# Minibinder substitutions against Astigmata thymidylate kinase

The target was thymidylate kinase from Astigmata.

Target sequence: MSSQRGMIIVLEGLDRVGKTTQAQKLVQSLRNQGKNTELIRFPDRSTMTGNLINQYLSGQTKLNDHVIHLLFTANRWEKFDQMIEMIKAGTTLVIDRYSYSGVAYTSAKGLDFDWCCSPEKGLIKPDCVLFLTTDINESCKREDFGQEIYDRKEFQKSVHQAYEKLIDKTYWNIIDTTNKTIDDVHDEILKAIHVRSTNISKNISYLW

Starting binder: MEEEDDEEVRRELRKIFEAFEDSGDSTVKKAAKALFRVFERFMKSPKNPEFREIAIDAFRELFKIVRKMVPR

Predicted starting complex, target first:
Amino acid sequence: MSSQRGMIIVLEGLDRVGKTTQAQKLVQSLRNQGKNTELIRFPDRSTMTGNLINQYLSGQTKLNDHVIHLLFTANRWEKFDQMIEMIKAGTTLVIDRYSYSGVAYTSAKGLDFDWCCSPEKGLIKPDCVLFLTTDINESCKREDFGQEIYDRKEFQKSVHQAYEKLIDKTYWNIIDTTNKTIDDVHDEILKAIHVRSTNISKNISYLW
Amino acid sequence: MEEEDDEEVRRELRKIFEAFEDSGDSTVKKAAKALFRVFERFMKSPKNPEFREIAIDAFRELFKIVRKMVPR
Repeated sequence: MSSQRGMIIVLEGLDRVGKTTQAQKLVQSLRNQGKNTELIRFPDRSTMTGNLINQYLSGQTKLNDHVIHLLFTANRWEKFDQMIEMIKAGTTLVIDRYSYSGVAYTSAKGLDFDWCCSPEKGLIKPDCVLFLTTDINESCKREDFGQEIYDRKEFQKSVHQAYEKLIDKTYWNIIDTTNKTIDDVHDEILKAIHVRSTNISKNISYLW
Repeated sequence: MEEEDDEEVRRELRKIFEAFEDSGDSTVKKAAKALFRVFERFMKSPKNPEFREIAIDAFRELFKIVRKMVPR
């Protein structure tokens, strides 16, 4: 009677919006509800492609913009079979950044939006996307801002605009974190997931 | 450009990806499988020839980078 597949929940947002903290809290809350839940972060910096991505993000190496995009996409495809196996076994996945980050960040550099989407087609489509937003000026004030190649205020604004092209309210929930506590944002996330969980398709869907 | 040139380039890239997949190193195999999936998804989309040429050039460069990471 009960659905056997796990739910796929993606968190997206600009850097420094509290996404990692919220992803970790969400995993713990779902586990406390008795759900098998795993956290996946992209890029997975522990793989061969992830090592190259890490060098690029830290400024240690320079890569053509099309090349780095394909590396990010490959890094996601590396996990594809494992993700399918886990959700079919009933494990819920909380994913910290996904294809939407890849398209948003690359297209913000000026690369063609449809070109950026093309290699992501066929990856697993999440059941919901939680898009965490905040005041960009506030996010740039964080102490660790400016440590990686994408830590620039004007670039982050372009990324936000690119995210707006990706929003699909049929499965996205926009969660404004401005002037809210960690617990307030977490409660909004739990409410959004509860609503989505009541109408999950048995079949796995794929991008785009 | 010519459709026959596109198909010939696609065949050469496929041979390169298959050679990496057959290397025997599990790390290289996983990366090669993922890169080939990216290539195939990209090439199956309806795109103008310019999109395909940009992607093929990027895959050639990416393949060179990955090849340098494989011990001989």

All structures and binding outcomes here were predicted, with no affinity measurements behind them.

## 1. p.Thr27Ser + p.Lys30Leu

In binder helix 2, Thr27 rested against target Met48 and Lys30 against target Glu78. The candidate scored above the starting design and became the current lead. Ser27 hydrogen-bonded to the Met48 backbone, while Leu30 kept the Glu78 contact. The new bond may have helped, but neither substitution was tested alone.

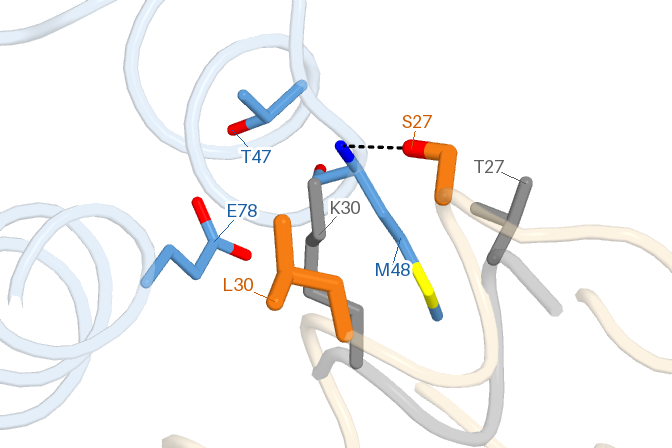
p.Thr27Ser + p.Lys30Leu near Thr47, Met48 and Glu78, with old side chains gray, new ones orange and target residues blue. Here and below, any dashes link polar atoms that lie close in one sampled model; the description keeps to bonds found in a majority of the models.

## 2. p.Val28Trp + p.Leu30Lys + p.Arg41Asp

Along binder helix 2, Val28 touched target Met48, Leu30 touched Glu78 and Arg41 touched Trp77. Predicted binding was far weaker than the current lead's. Trp28 reached Met48 and Thr49, but Lys30 and Asp41 had no stable partners, and binder Arg37 lost its salt bridge to target Asp81. Tryptophan's bulk or the charge reversal may have displaced the helix.

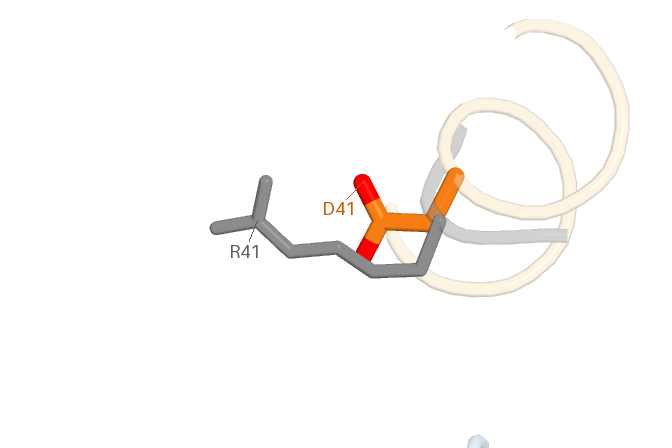
p.Arg41Asp, with the old binder overlaid on the new pose and no target residue near enough to draw.

## 3. p.Leu35Gln + p.Val38Gln + p.Phe51Tyr

In binder helix 2, Leu35 met target Ala74, and Val38 sat against Thr73, Ala74 and Trp77. Phe51, in helix 3, contacted target Asp112, Asp114 and Trp115. This candidate scored far below the current lead. Gln38 hydrogen-bonded to the target's Leu70 backbone and Tyr51 to Asp112, but Gln35 only grazed Ala74. The new bonds probably could not repay the cost of burying polar amides in a largely nonpolar patch.

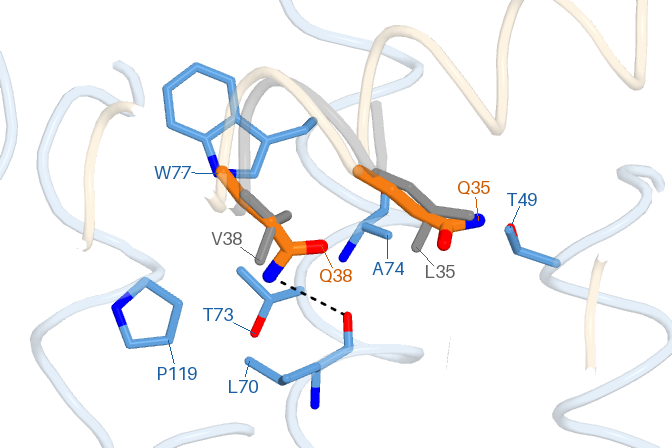
p.Val38Gln and p.Leu35Gln near target Leu70, Thr73, Ala74 and Trp77.

## 4. p.Arg41Gly + p.Val66Glu

Binder Arg41, in helix 2, lay against target Trp77, and Val66, in helix 3, against target Met48. Predicted binding became much weaker, and the binder could not be placed reliably. With no contacts to interpret, the possible causes were glycine loosening the helix and glutamate putting a charge beside nonpolar Met48.

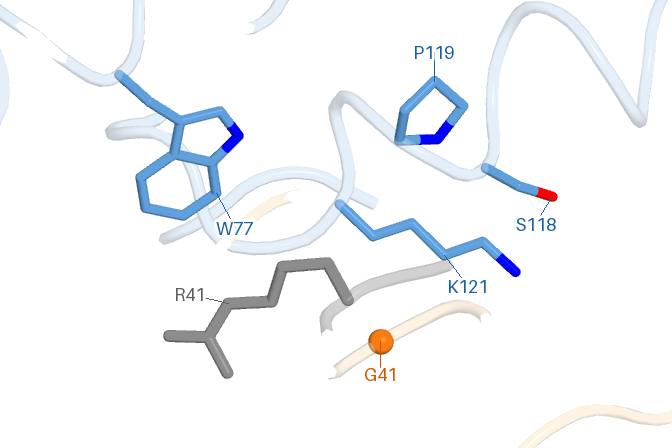
p.Arg41Gly with target Trp77, Ser118, Pro119 and Lys121.

## 5. p.Phe20Thr + p.Leu35Gln + p.Glu61Asp

Phe20, in binder helix 1, had no lasting target contact; Leu35 touched target Ala74, and Glu61, in helix 3, touched Val67. The candidate scored far below the current lead. Asp61 retained Val67, and Thr20 stayed off the interface. As in candidate 3, Gln35 hardly reached Ala74 and binder Ala31 lost target Met48. That repetition cast suspicion on Gln35, although losing Phe20 might also have disturbed the binder's fold.

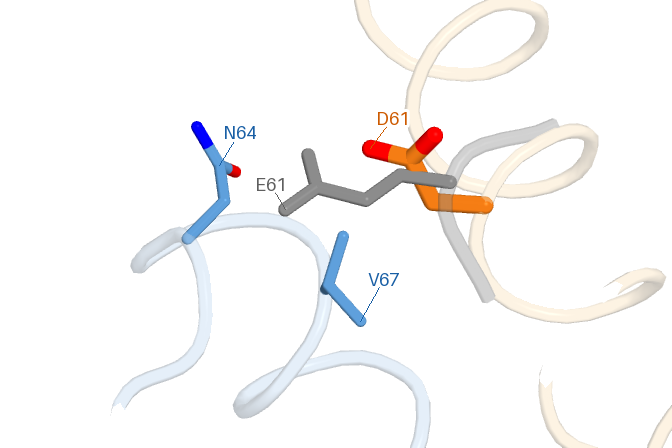
p.Glu61Asp beside target Asn64 and Val67.

## 6. p.Pro46Asn

Pro46, in the binder loop after helix 2, only brushed target Ser118. Predicted binding was stronger, and this candidate became the current lead. Asn46 hydrogen-bonded to Ser118, which proline's side chain cannot do, and this likely explained the gain. Binder Ala55 also gained contact with target Trp115, while binder Phe51 lost Asp114.

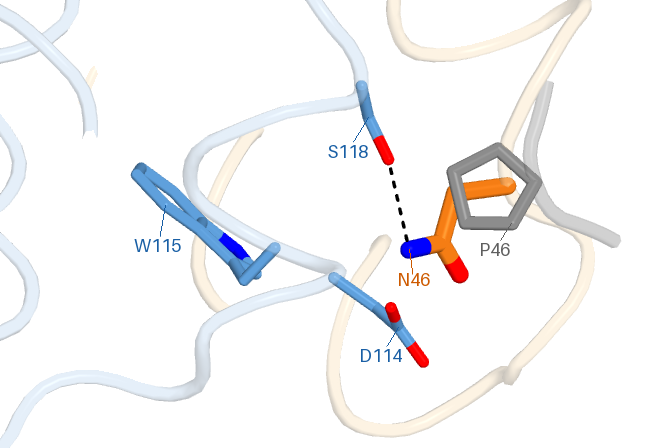
p.Pro46Asn near target Asp114, Trp115 and Ser118.

## 7. p.Leu62Val

Leu62, in binder helix 3, nestled against target Val67, Leu70 and Leu71. The candidate scored level with the current lead and was not kept. Val62 lost Leu70 but held Val67 and Leu71, so a shorter hydrophobic side chain apparently sufficed.

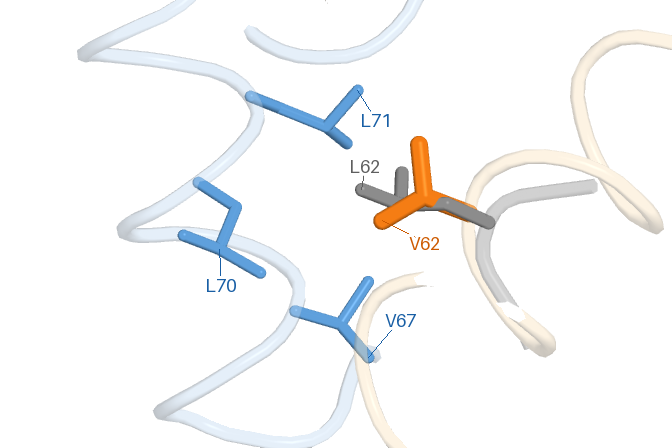
p.Leu62Val facing target Val67, Leu70 and Leu71.

## 8. p.Ala32Gly + p.Ser45Ala + p.Leu62Val

In binder helix 2, Ala32 had no regular target partner, while Ser45 hydrogen-bonded to the target's Ser118 backbone and touched Lys121. Leu62 contacted target Val67, Leu70 and Leu71. The combination scored above the current lead and replaced it. Ala45 traded the hydrogen bond for packing against Ser118 and kept Lys121, Gly32 remained off the interface, and Val62 again lost Leu70. Since Val62 alone had been neutral, the gain probably involved Ala45, which suits helices, or Gly32, though the contacts did not settle it.

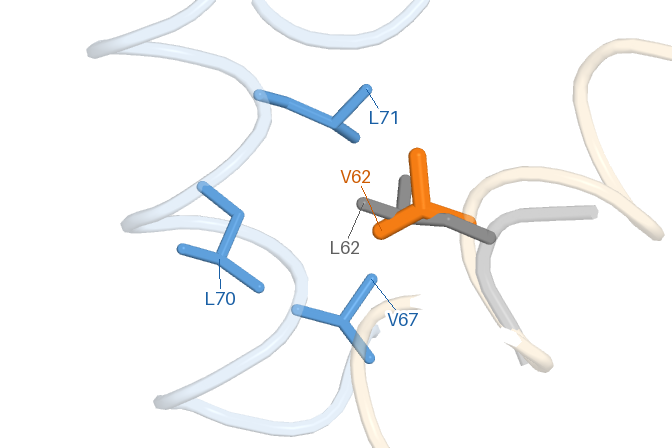
p.Leu62Val with target Val67, Leu70 and Leu71.

## 9. p.Arg41Ala + p.Phe51His

Binder Arg41 touched target Trp77 and now hydrogen-bonded to the Lys121 backbone. Binder Phe51 contacted target Asp112 and Trp115, with a backbone hydrogen bond to the latter. Predicted binding was essentially unchanged, and the current lead stayed. Ala41 touched target Pro119 instead, and binder Arg37 lost target Phe80. His51 kept phenylalanine's contacts, plausibly because it also has a flat ring.

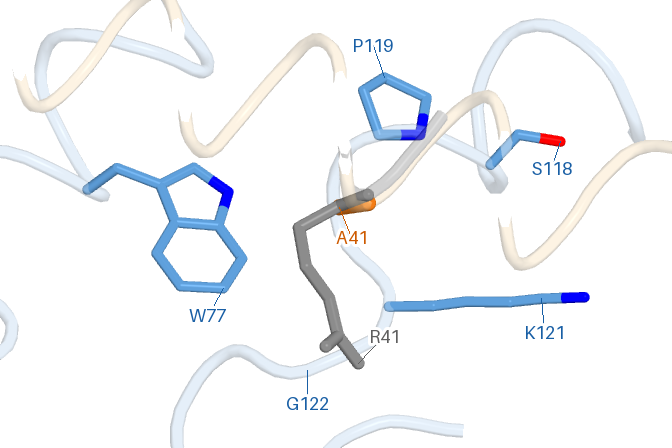
p.Arg41Ala near target Trp77, Ser118, Pro119 and Lys121.

## 10. p.Phe51His

Here only binder Phe51, next to target Asp112 and Trp115, was replaced. The candidate scored on a par with the current lead and was set aside. His51 preserved the packing and the backbone hydrogen bond, suggesting that this site tolerated a more polar ring.

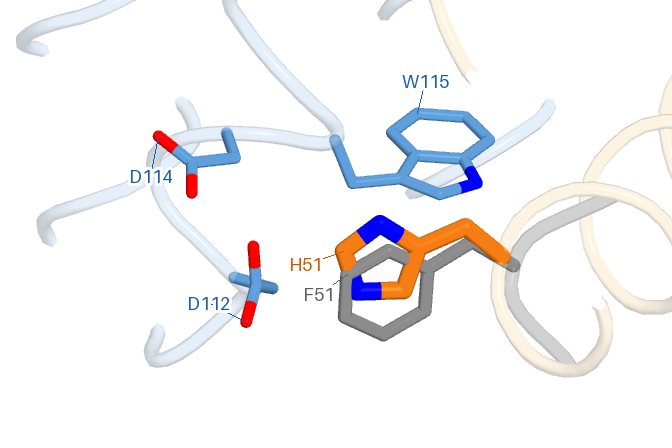
p.Phe51His beside target Asp112, Asp114 and Trp115.

## 11. p.Leu30Phe + p.Ala34Pro

In binder helix 2, Leu30 touched target Glu78, and Ala34 fitted against Ala74, Trp77 and Glu78. Predicted binding was far weaker than the current lead's. Phe30 added target Thr47, but Pro34 lost Ala74, and binder Arg41 lost its bond to target Lys121. Proline cannot donate a backbone hydrogen bond and probably distorted the helix, although Phe30 could have contributed.

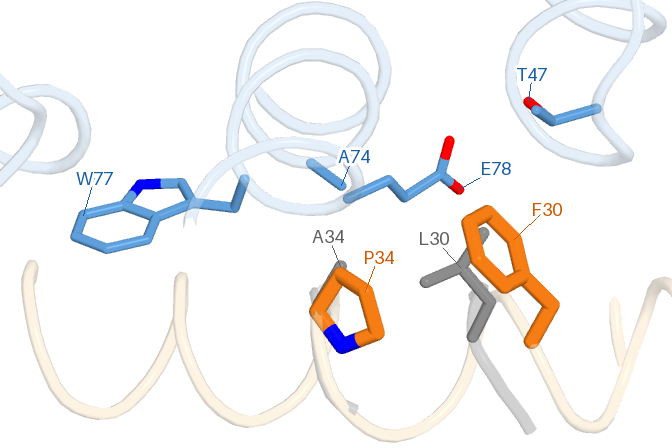
p.Ala34Pro and p.Leu30Phe near target Thr47, Ala74, Trp77 and Glu78.

## 12. p.Arg41Ala

Binder Arg41, which contacted target Trp77 and the Lys121 backbone, was replaced alone. The candidate scored about even with the current lead, which was retained. Ala41 gave up those contacts and touched target Pro119. Arginine thus seemed dispensable, so the drops in candidates 2 and 4 more likely came from aspartate, glycine or their accompanying substitutions.

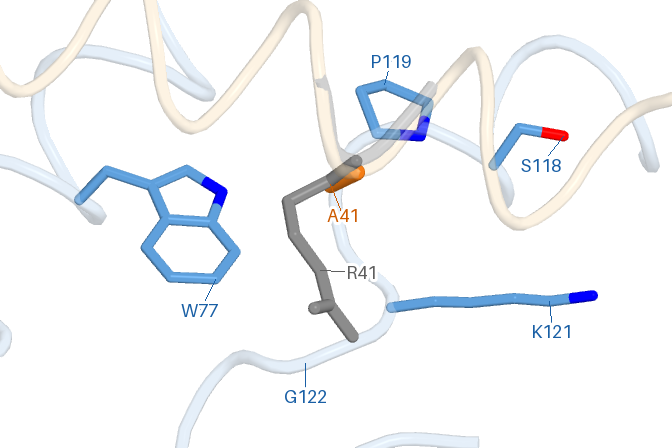
p.Arg41Ala with target Trp77, Pro119, Lys121 and Gly122.

## 13. p.Val38Thr + p.Asn48Arg + p.Phe51His

Binder Val38 contacted target Thr73, Ala74 and Trp77, loop residue Asn48 had no consistent partner, and Phe51 met Asp112 and Trp115. Predicted binding hardly moved, leaving the current lead in place. Thr38 lost Ala74, Arg48 skimmed Asp112, His51 kept the ring contacts, and binder Arg41 lost its Lys121 bond. Threonine's valine-like shape may explain why it was tolerated here.

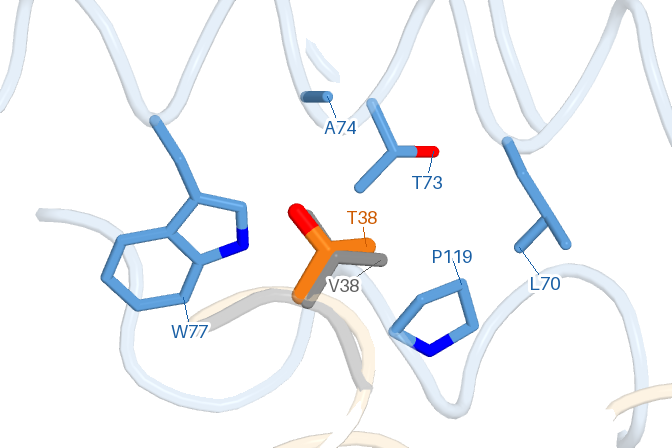
p.Val38Thr near target Thr73, Ala74 and Trp77.

## 14. p.Phe51Asn

Binder Phe51 lay against target Asp112 and Trp115. This candidate scored about the same as the current lead and was not adopted. Asn51 lost Asp112 but kept its packing and backbone hydrogen bond with Trp115, while binder Arg41's bond to Lys121 lapsed. A ring appeared unnecessary, perhaps because the backbone supplied the important interaction.

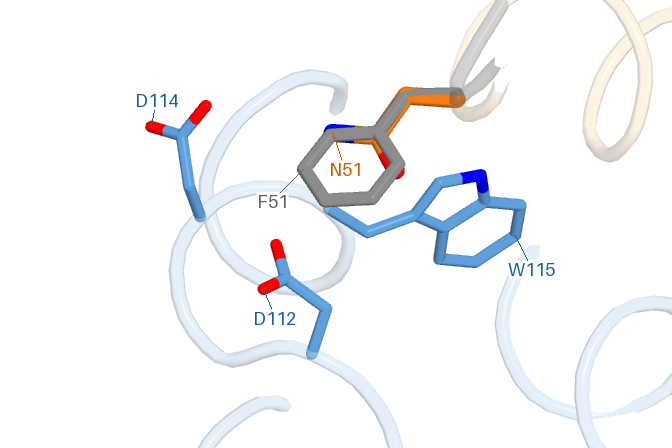
p.Phe51Asn beside target Asp112, Asp114 and Trp115.

## 15. p.Val28Ile + p.Val38Thr + p.Asn48Arg

Binder Val28 touched target Met48, Val38 touched Thr73, Ala74 and Trp77, and Asn48 had no settled partner. Predicted binding was comparable, so the current lead stood. Ile28 kept Met48, Thr38 again lost Ala74, and Arg48 made no lasting contact. Binder Arg41 again lost its Lys121 bond. The similar shapes at positions 28 and 38 probably preserved the fit.

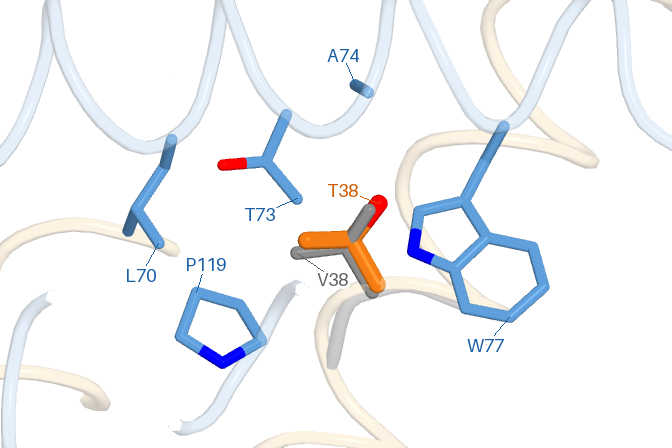
p.Val38Thr with target Leu70, Thr73, Ala74 and Trp77.

## What the predictions favored

Candidate 8 was the best design and scored far above the start, with a confidently predicted interface. It carried p.Thr27Ser + p.Lys30Leu + p.Ala32Gly + p.Ser45Ala + p.Pro46Asn + p.Leu62Val.

Final binder: MEEEDDEEVRRELRKIFEAFEDSGDSSVKLAGKALFRVFERFMKANKNPEFREIAIDAFREVFKIVRKMVPR

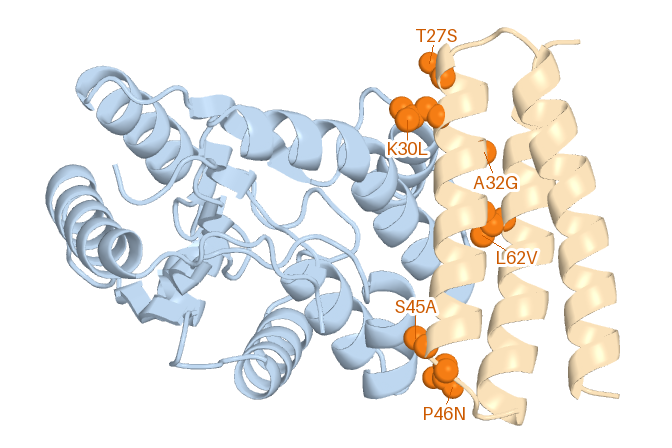
The final complex, with the target pale blue, the binder pale orange and side chains that differ from the start as orange spheres.

The predictions favored an intact helix 2 with nonpolar Ala34, Leu35 and Val38 over the target's Ala74 and Trp77 patch, flanked by salt bridges from binder Lys33 and Arg37 to target Asp81. Hydrophobic binder residues covered the other patches: Val28, Val66 and Met69 at target Met48, Phe59 and Val62 along Val67, Leu70 and Leu71, and Phe42 and Ile54 at Trp115. At the edge, asparagine at binder position 46, bonded to target Ser118, was the only substitution that strengthened predicted binding when tested alone.

Binder position 41 accepted alanine, 51 accepted histidine or asparagine, and 38 accepted threonine in combinations. The predictions argued against glutamine at 35 or 38, proline at 34, tryptophan at 28, aspartate or glycine at 41, and glutamate at 66, although each was tested only alongside other substitutions.